Minibinder design against a molybdopterin synthase sulfur carrier subunit

The target is the molybdopterin synthase sulfur carrier subunit from a Poribacteria bacterium.

Target sequence: MGFYFCLISLICFNSRKVCRAMATIAIPSLMQKLTNGANQVVVEGKTLREVVNNLEAAYPGFKDRLCEGDRIRPGISVYIDGVMTREGMHQPISETANIHFVPAVSGG

Starting binder, 80 residues: SIMREILRLFIELMRLLNYMEKNGVSEDLLDQQASLIRRAMAMAINFMFGAMSKKMVRRQIRAIRRDRRKVAREVRRELN

Predicted complex (target, then binder):
Amino acid sequence: MGFYFCLISLICFNSRKVCRAMATIAIPSLMQKLTNGANQVVVEGKTLREVVNNLEAAYPGFKDRLCEGDRIRPGISVYIDGVMTREGMHQPISETANIHFVPAVSGG
Amino acid sequence: SIMREILRLFIELMRLLNYMEKNGVSEDLLDQQASLIRRAMAMAINFMFGAMSKKMVRRQIRAIRRDRRKVAREVRRELN
């Protein structure tokens, strides 16, 4: 377990181009069947749109759950590194972003 | 073991990237190789999370190796 994190850290430290744009995504419990039961996955992407596209490519069905057309569904809040995003698929993603998709009753 | 297969792939990918950086190849080829390494990193992490089976991992390793060979050929053409 620790050996892999050391190896990944070493690779990232040796090449800044490689370390860019890898997001860890917390998978809502209702969607975990799409990821073989896993509660988190890693995908690459420099923007939220790229992350969502890559998540769909790896685990088909996520766009139907997360998106309405070209946008995130209004009933889903998106948190990047603990900060709720207000706009959009163009949101830049930090090198090691932690992304949470939180289904919620919007508008309270 | 699947873990040794993953480690061997990383070594192969990093060796080519280091060679490419040392020799100043085009940014487009550097971006392609960096993307392959990111794919391999995501694969390894997702295997550890339980999001990928051994079969999915082996399929991904084969695909990444194919793409690495293509990058290596383009690097040779660019430097000759």
């Amino acid at each position: 377990m620790g050996f892999y994190f050391c190896l990944i850290s070493l690779i990232c430290f040796n090449s800044r181009k490689v370390c860019r744009a890898m997001a860890t995504i917390a998978i809502p419990s209702l969607m975990q069947k799409l990821t073989n039961g896993a509660n988190q996955v890693v995908v690459e992407g420099k923007t939220l749109r790229e992350v969502v596209n890559n998540l769909e490519a790896a685990y088909p069905g996520f766009k139907d759950r997360l998106c309405e057309g070209d946008r995130i569904r209004p009933g889903i809040s998106v948190y990047i590194d603990g900060v709720m995003t207000r706009e959009g698929m163009h949101q830049p993603i930090s090198e090691t972003a932690n992304i949470h998709f939180v289904p919620a009753v919007s508008g309270g | 073991s699947i873990m040794r297969e993953i480690l061997r792939l990383f070594i192969e990918l990093m060796r080519l990237l280091n060679y490419m950086e040392k020799n100043g190849v085009s940014e487009d080829l550097l971006d392609q190789q960096a993307s392959l390494i990111r794919r391999a990193m995501a694969m390894a992490i997702n295997f550890m999370f339980g999001a990928m089976s051994k079969k999915m991992v082996r399929r991904q390793i084969r695909a990444i190796r194919r793409d690495r060979r293509k990058v290596a050929r383009e690097v040779r053409r660019e430097l000759n």

Everything below, structures and binding effects alike, was predicted by computation; nothing was measured.

Here the mutation Asn46 to Phe was examined. Asn46 sits on the binder's second helix, where it packed against the target's Val41 and Val42 and its side chain hydrogen-bonded to the backbone of Val42. Binding to the target was predicted to be greatly diminished by the change, so the starting design remained the best so far. Phe46 had no reliable position in the model. Phe offers bulk and grease but cannot replace the side-chain hydrogen bond, which is a likely part of the loss.

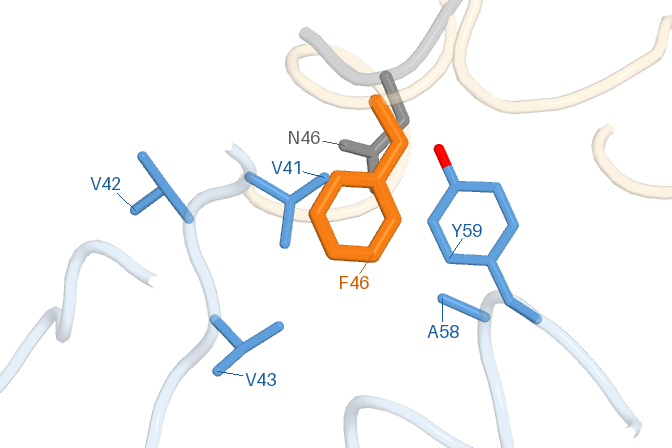
Close-up of Asn46 to Phe, with the old side chain in gray, the new one in orange and the target's Val41, Val42, Val43, Ala58 and Tyr59 in blue. Dashes in these pictures mark polar contacts in a single prediction; the text follows the consensus of the predictions, so the two can differ.

The next mutation was Ala51 to Gly, in the loop after the second helix. The backbone of Ala51 hydrogen-bonded to the target's Asn36 and Tyr59. The Ala51 to Gly mutant was predicted to bind the target less avidly than the best design so far, and it was dropped. No dependable placement came out for Gly51. Gly still has a backbone that could make these bonds, so the contacts do not explain the loss; the extra freedom Gly gives a loop may have contributed.

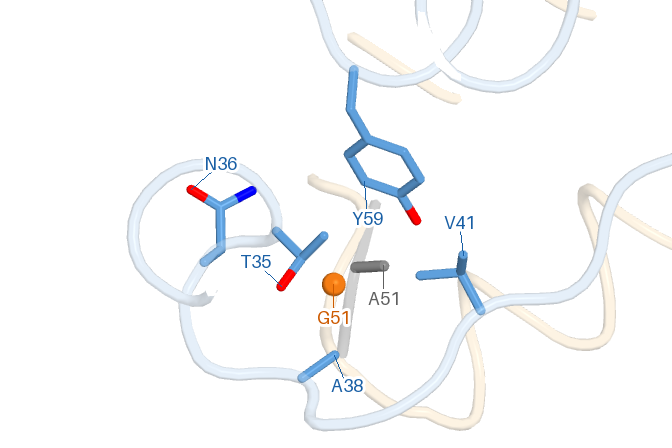
Close-up of Ala51 to Gly, with the target's Thr35, Asn36, Ala38, Val41 and Tyr59.

Position 46 came up again with Asn46 to Val. The starting residue was still Asn, packed on the target's Val41 and Val42 and hydrogen-bonded to the backbone of Val42. Honestly, the Asn46 to Val mutant looked like a big step backward in the predictions, and Asn46 was kept. The model could not settle where Val46 belongs. Val is much smaller than Phe but equally unable to hydrogen-bond through its side chain, so the lost polarity probably matters more than size.

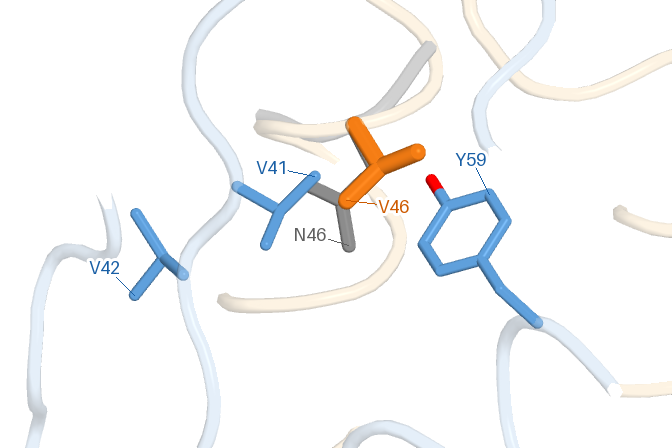
Close-up of Asn46 to Val, with the target's Val41, Val42 and Tyr59.

Let's talk about Glu27 to Trp together with Asp31 to Trp. Both residues lie on the second helix, and both formed salt bridges with the target's Lys17. The pair was predicted to hurt binding to the target badly, and neither mutation was carried forward. Neither Trp had a trustworthy position. Two negative charges facing a Lys were swapped for neutral aromatic rings, which probably cost the charge pairing, though the design cannot say which position mattered more.

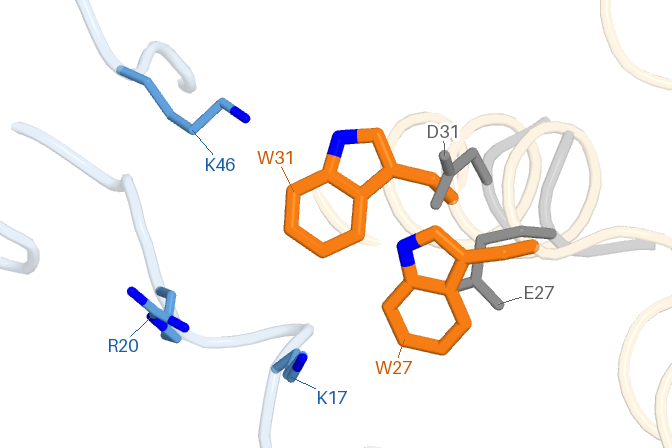
Close-up of Asp31 to Trp and Glu27 to Trp, with the target's Lys17, Arg20 and Lys46.

Here the mutation Arg38 to Lys was examined. Arg38, on the second helix, was a busy residue: it formed a salt bridge with the target's Glu44, hydrogen-bonded to the backbone of Lys17, and packed on Val18, Met22 and Glu44. Binding to the target was predicted to be diminished by the swap, and Arg38 stayed. The new Lys was not placed with any confidence. Lys keeps the positive charge but has fewer hydrogen-bonding groups, so it probably could not do all of Arg's jobs at once.

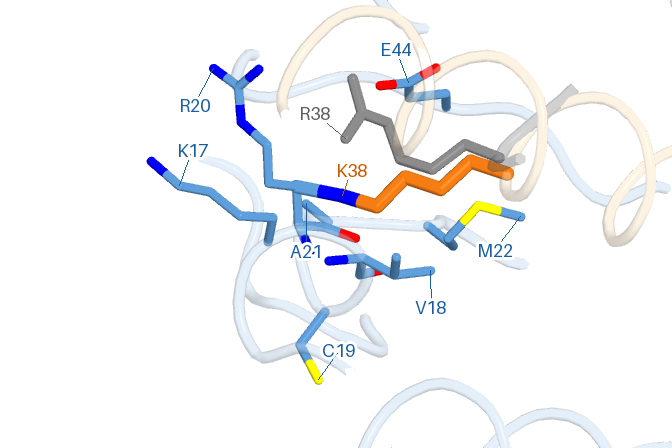
Close-up of Arg38 to Lys, with the target's Lys17, Val18, Cys19, Arg20, Ala21, Met22 and Glu44.

One turn of thought away sat Ile37 to Tyr, also on the second helix, where Ile37 packed on the target's Val18. The Ile37 to Tyr mutant was predicted to bind the target less avidly than the best design so far, which therefore did not change. Tyr37 was left without a clear position. Tyr is larger and more polar than Ile, and it may simply suit a contact with a small greasy Val less well.

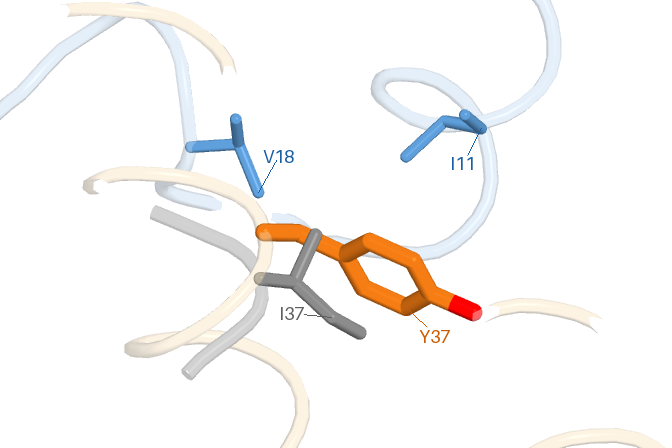
Close-up of Ile37 to Tyr, with the target's Ile11 and Val18.

Two positions seen before were then changed together: Asn46 to Lys and Ala51 to Leu. Asn46 held its packing and hydrogen bond at the target's Val41 and Val42, while the backbone of Ala51 bonded to Asn36 and Tyr59. Honestly, the double mutant looked like a large step backward by prediction, and both original residues were retained. Neither new side chain was modelled reliably. Lys can hydrogen-bond, so that ability alone does not seem to be enough at position 46; its charge and length may fit poorly beside two Val residues. The share due to Leu51 is unknown.

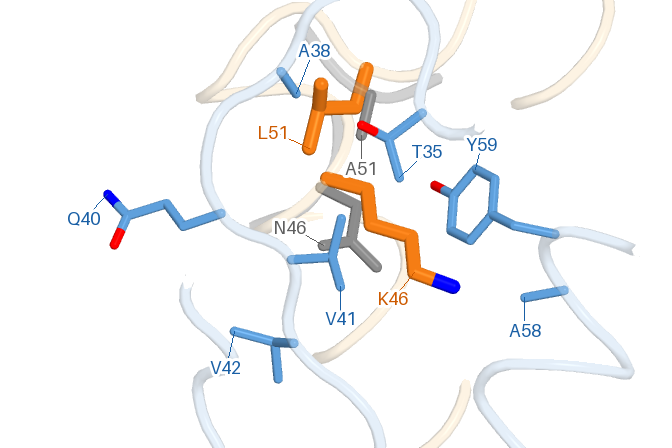
Close-up of Ala51 to Leu and Asn46 to Lys, laid onto the earlier design's pose, with the target's Thr35, Ala38, Gln40, Val41, Val42, Ala58 and Tyr59.

Let's talk about Glu27 to Met with Ser35 to Asn. Glu27 made its salt bridge with the target's Lys17, and Ser35, further along the same helix, only grazed the target's Glu44. The two mutations were predicted to hurt binding to the target, and they were set aside. The model was unsure of both new residues. Met cannot pair with a positive charge, which probably accounts for some of the loss, but the effect of Asn35 was not separated.

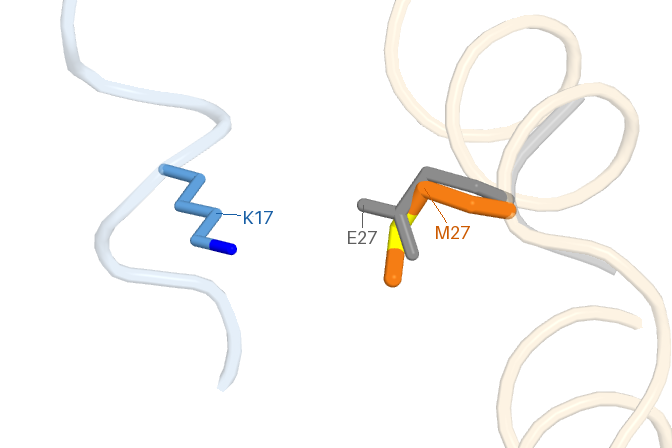
Close-up of Glu27 to Met, with the target's Lys17.

Here the mutation Met3 to Glu was examined. Met3 is near the start of the binder's first helix and packed on the target's Tyr4. Binding to the target was predicted to be greatly enhanced by it, and this mutant became the best design so far. Glu3 packed on the target's Phe3 instead. Elsewhere, the binder's Ile6 gained packing on Tyr4 and Ser35 gained a hydrogen bond to Glu44, while a few contacts of Ala34, Arg38 and Met41 were lost. No charged partner for Glu3 appeared, so the contacts do not fully explain so large a gain.

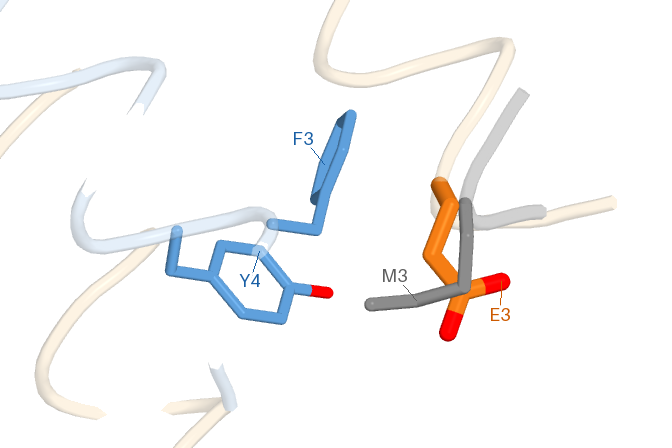
Close-up of Met3 to Glu, with the target's Phe3 and Tyr4.

With Glu3 in place, Glu27 to Tyr was tried. Glu27 still formed its salt bridge with the target's Lys17. The Glu27 to Tyr mutant was predicted to bind the target far less avidly than the best design so far, and Glu27 was kept. Tyr27 made no steady contact with the target. Asp31 picked up a salt bridge with the target's Lys46, but the binder's Ile6, Met14 and Leu30 each lost packing. As with Trp and Met, the likely problem is the missing negative charge.

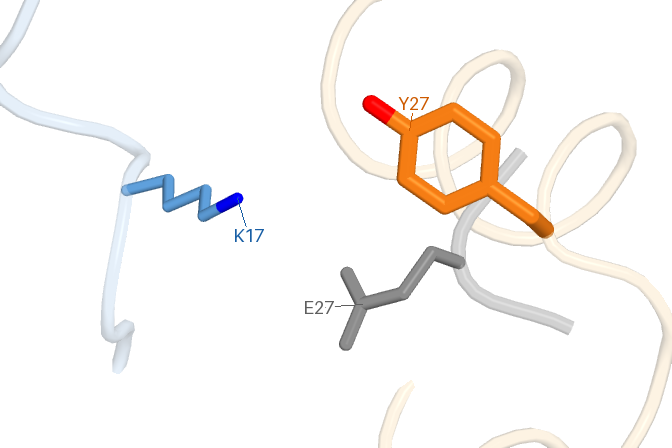
Close-up of Glu27 to Tyr, with the target's Lys17.

Position 3 was revisited with Glu3 to Arg, which reverses the charge of a residue that packed on the target's Phe3. Honestly, the Glu3 to Arg mutant looked like a big step backward in the predictions, so Glu3 remained. Arg3 still packed on Phe3, and the binder's Arg38 even gained contacts, though Arg39 lost its packing on the target's Asn54 and the backbone of Gly50 lost its hydrogen bond to Asn36. Since the local contact survived, the sign of the charge probably matters here, although no partner for it is visible.

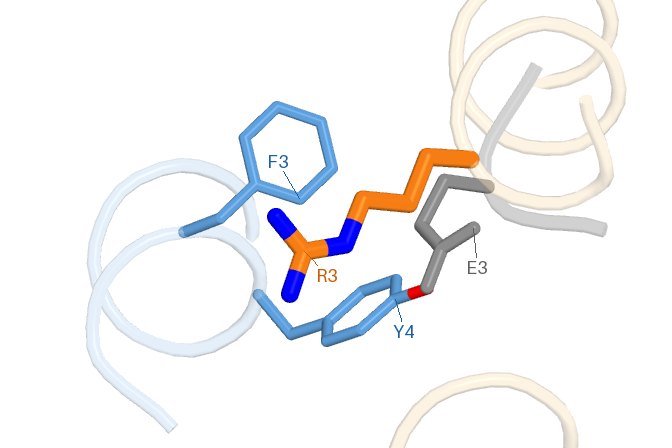
Close-up of Glu3 to Arg, with the target's Phe3 and Tyr4.

Let's talk about Leu17 to Phe. Leu17, toward the end of the first helix, touched the target's Ser15 and Val18 only lightly. The mutation was predicted to hurt binding to the target severely, and it was not kept. Phe17 did pack on Val18, but the binder's Leu30 lost its packing on Lys17, and Arg39 lost its packing on Glu44 and Asn54. The larger ring may have gained its own contact at its neighbors' expense.

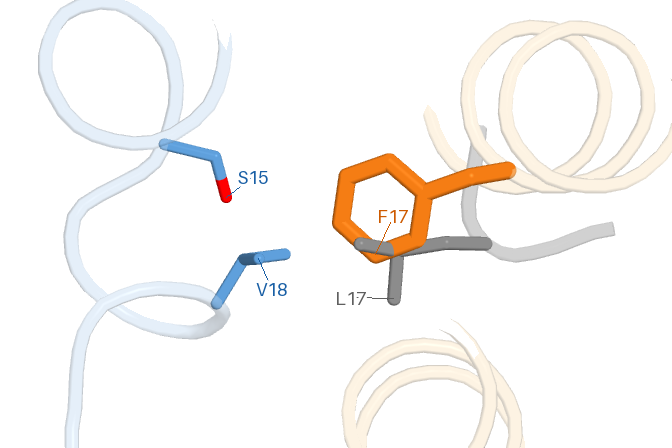
Close-up of Leu17 to Phe, with the target's Ser15 and Val18.

Here two mutations on the second helix were examined together, Gln32 to Glu and Ala44 to Val. Gln32 had no steady contact with the target, while Ala44 packed on the target's Tyr4. Binding to the target was predicted to be enhanced by the pair, which was carried forward as the new best design so far. Val44 packed on both Tyr4 and Ile8, as might be expected of a larger greasy side chain. Glu32 still touched nothing steadily. Glu3 also gained a hydrogen bond to Tyr4. The two mutations were not tested apart, so the credit cannot be divided.

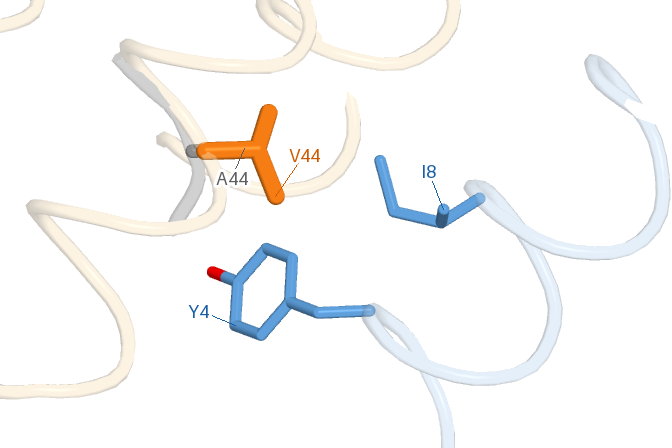
Close-up of Ala44 to Val, with the target's Tyr4 and Ile8.

Phe47 to His came next, on the same helix, where Phe47 packed on the target's Tyr4. The Phe47 to His mutant was predicted to bind the target about as well as the best design so far, and Phe47 stayed for the time being. His47 kept the packing and added a hydrogen bond to Tyr4, while Glu3 lost its own hydrogen bond to that Tyr and packed on it instead. One polar contact was probably traded for another.

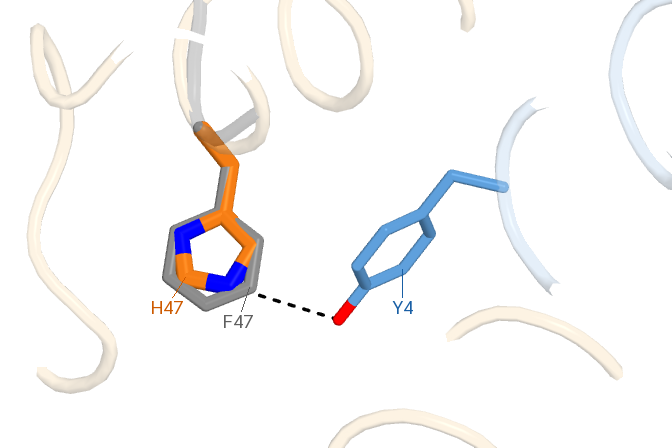
Close-up of Phe47 to His, with the target's Tyr4.

Leu30 to Gln was another second-helix mutation, at a residue that brushed the target's Lys17. Honestly, the Leu30 to Gln mutant looked like a wash by prediction, and it was not adopted. Gln30 packed on Lys17 more firmly, while the side chain of Arg38 shifted its hydrogen bonds from the backbone of Arg20 and Ala21 to that of Lys17. This edge contact probably contributes little either way.

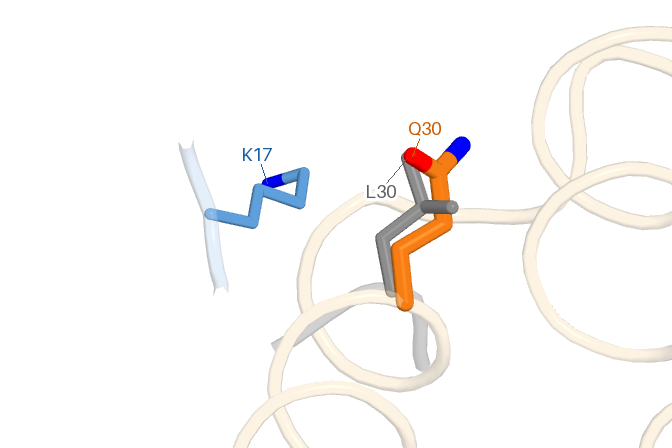
Close-up of Leu30 to Gln, with the target's Lys17.

Let's talk about Phe47 to His combined with Gln60 to Asn. Phe47 packed on the target's Tyr4, and Gln60, on the binder's third helix, packed on the target's Ala58. Together they were predicted to help binding to the target, and the double mutant became the best design so far. His47 again packed on and hydrogen-bonded to Tyr4. Asn60 kept its packing and added a side-chain hydrogen bond to the backbone of Ala58. Because His47 alone had made little difference, Asn60 is the likelier source of the gain, though it was not tested alone.

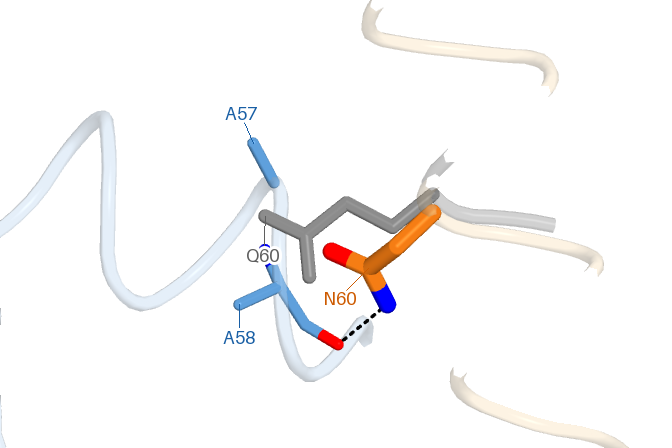
Close-up of Gln60 to Asn, with the target's Ala57 and Ala58.

Here Ile6 to Tyr and Phe10 to Leu were examined together, both on the first helix. Ile6 packed on the target's Tyr4, and Phe10 packed on the target's Leu7 and Ile11. Binding to the target was predicted to be greatly diminished by the pair, and neither was kept. Tyr6 found no steady contact, and Leu10 barely reached the target's Leu7. Leu is smaller than Phe, which may explain the thinner packing there. Glu3 and Arg39 also lost contacts, and the two mutations cannot be told apart.

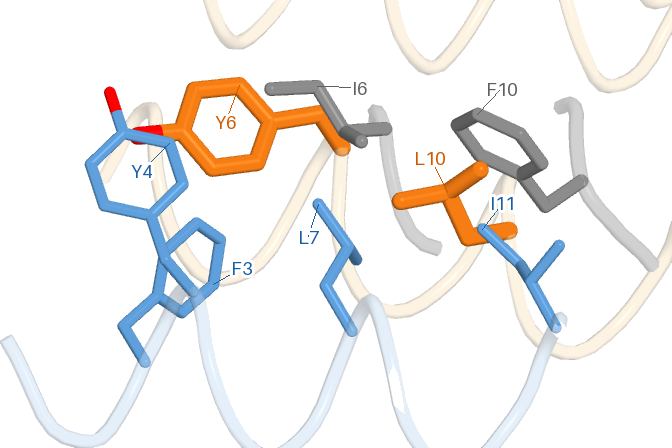
Close-up of Phe10 to Leu and Ile6 to Tyr, with the target's Phe3, Tyr4, Leu7 and Ile11.

Leu7 to Ile changed another first-helix residue, one that touched the target's Phe3 and Leu7 only faintly. The Leu7 to Ile mutant was predicted to bind the target just about as well as the best design so far, and it was not taken up. Ile7 packed on Phe3, but Glu3 lost its packing on Tyr4. The two side chains are alike in size and greasiness, so a small effect is unsurprising.

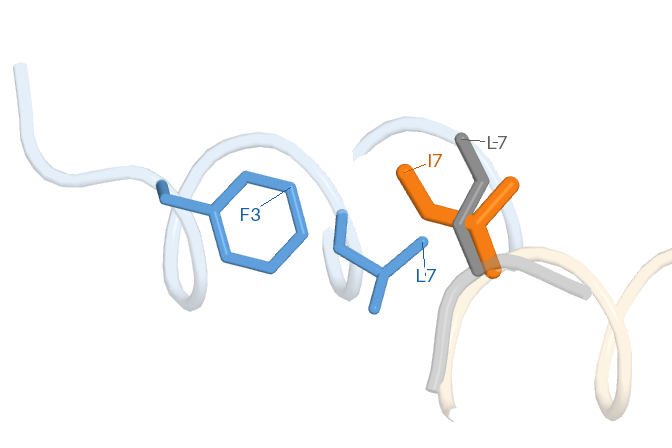
Close-up of Leu7 to Ile, with the target's Phe3 and Leu7.

The best design overall was therefore the one carrying Glu3, Glu32, Val44, His47 and Asn60. It was predicted to bind far better than the starting design.

Final binder: SIEREILRLFIELMRLLNYMEKNGVSEDLLDEQASLIRRAMAMVINHMFGAMSKKMVRRNIRAIRRDRRKVAREVRRELN

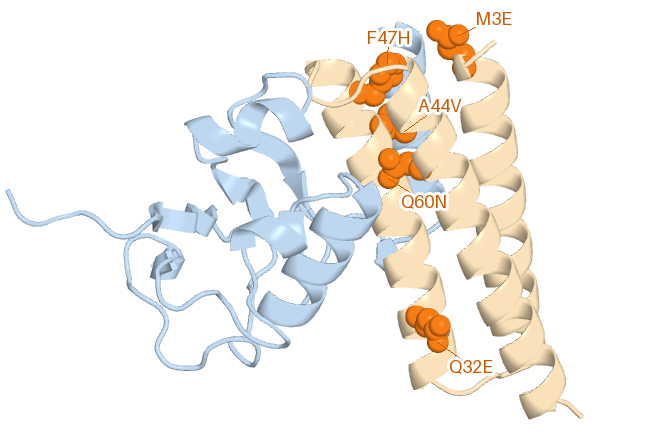
The whole final complex, with the target in pale blue, the binder in pale orange, and the side chains that differ from the start as orange spheres.

What the predictions favor for this target is a mostly greasy contact with a few well-placed polar groups. At the target's Lys17, the binder wants negative charge: Glu27 and Asp31 both pair with it, and Trp, Tyr or Met at position 27 all came out worse, though only Tyr was tested alone. At position 38, Arg is favored over Lys, since it bonds to Glu44 and the nearby backbone together.

Beside the target's Val41 and Val42, position 46 wants a compact polar side chain. Asn packs and hydrogen-bonds there, and Phe and Val were both much worse; Lys also failed, but alongside Leu51. Ala51 is best left alone, since Gly was worse.

Around the target's Phe3, Tyr4 and Ile8, Glu3 is strongly favored over Met or Arg, for reasons the contacts only partly show. Val44 probably helps by filling space, with the doubt that Glu32 arrived with it. Position 47 accepts Phe or His. Near Ala58, Asn60 looks useful, again with some doubt because His47 came with it.

Greasy side chains of the right size suit the rest: Ile37 against the target's Val18, and probably Ile6 and Phe10 against Tyr4, Leu7 and Ile11. Positions 7 and 30 tolerate modest changes. The things to avoid are aromatic rings in place of the acids facing Lys17, a positive charge at position 3, and extra bulk at positions 17 and 37.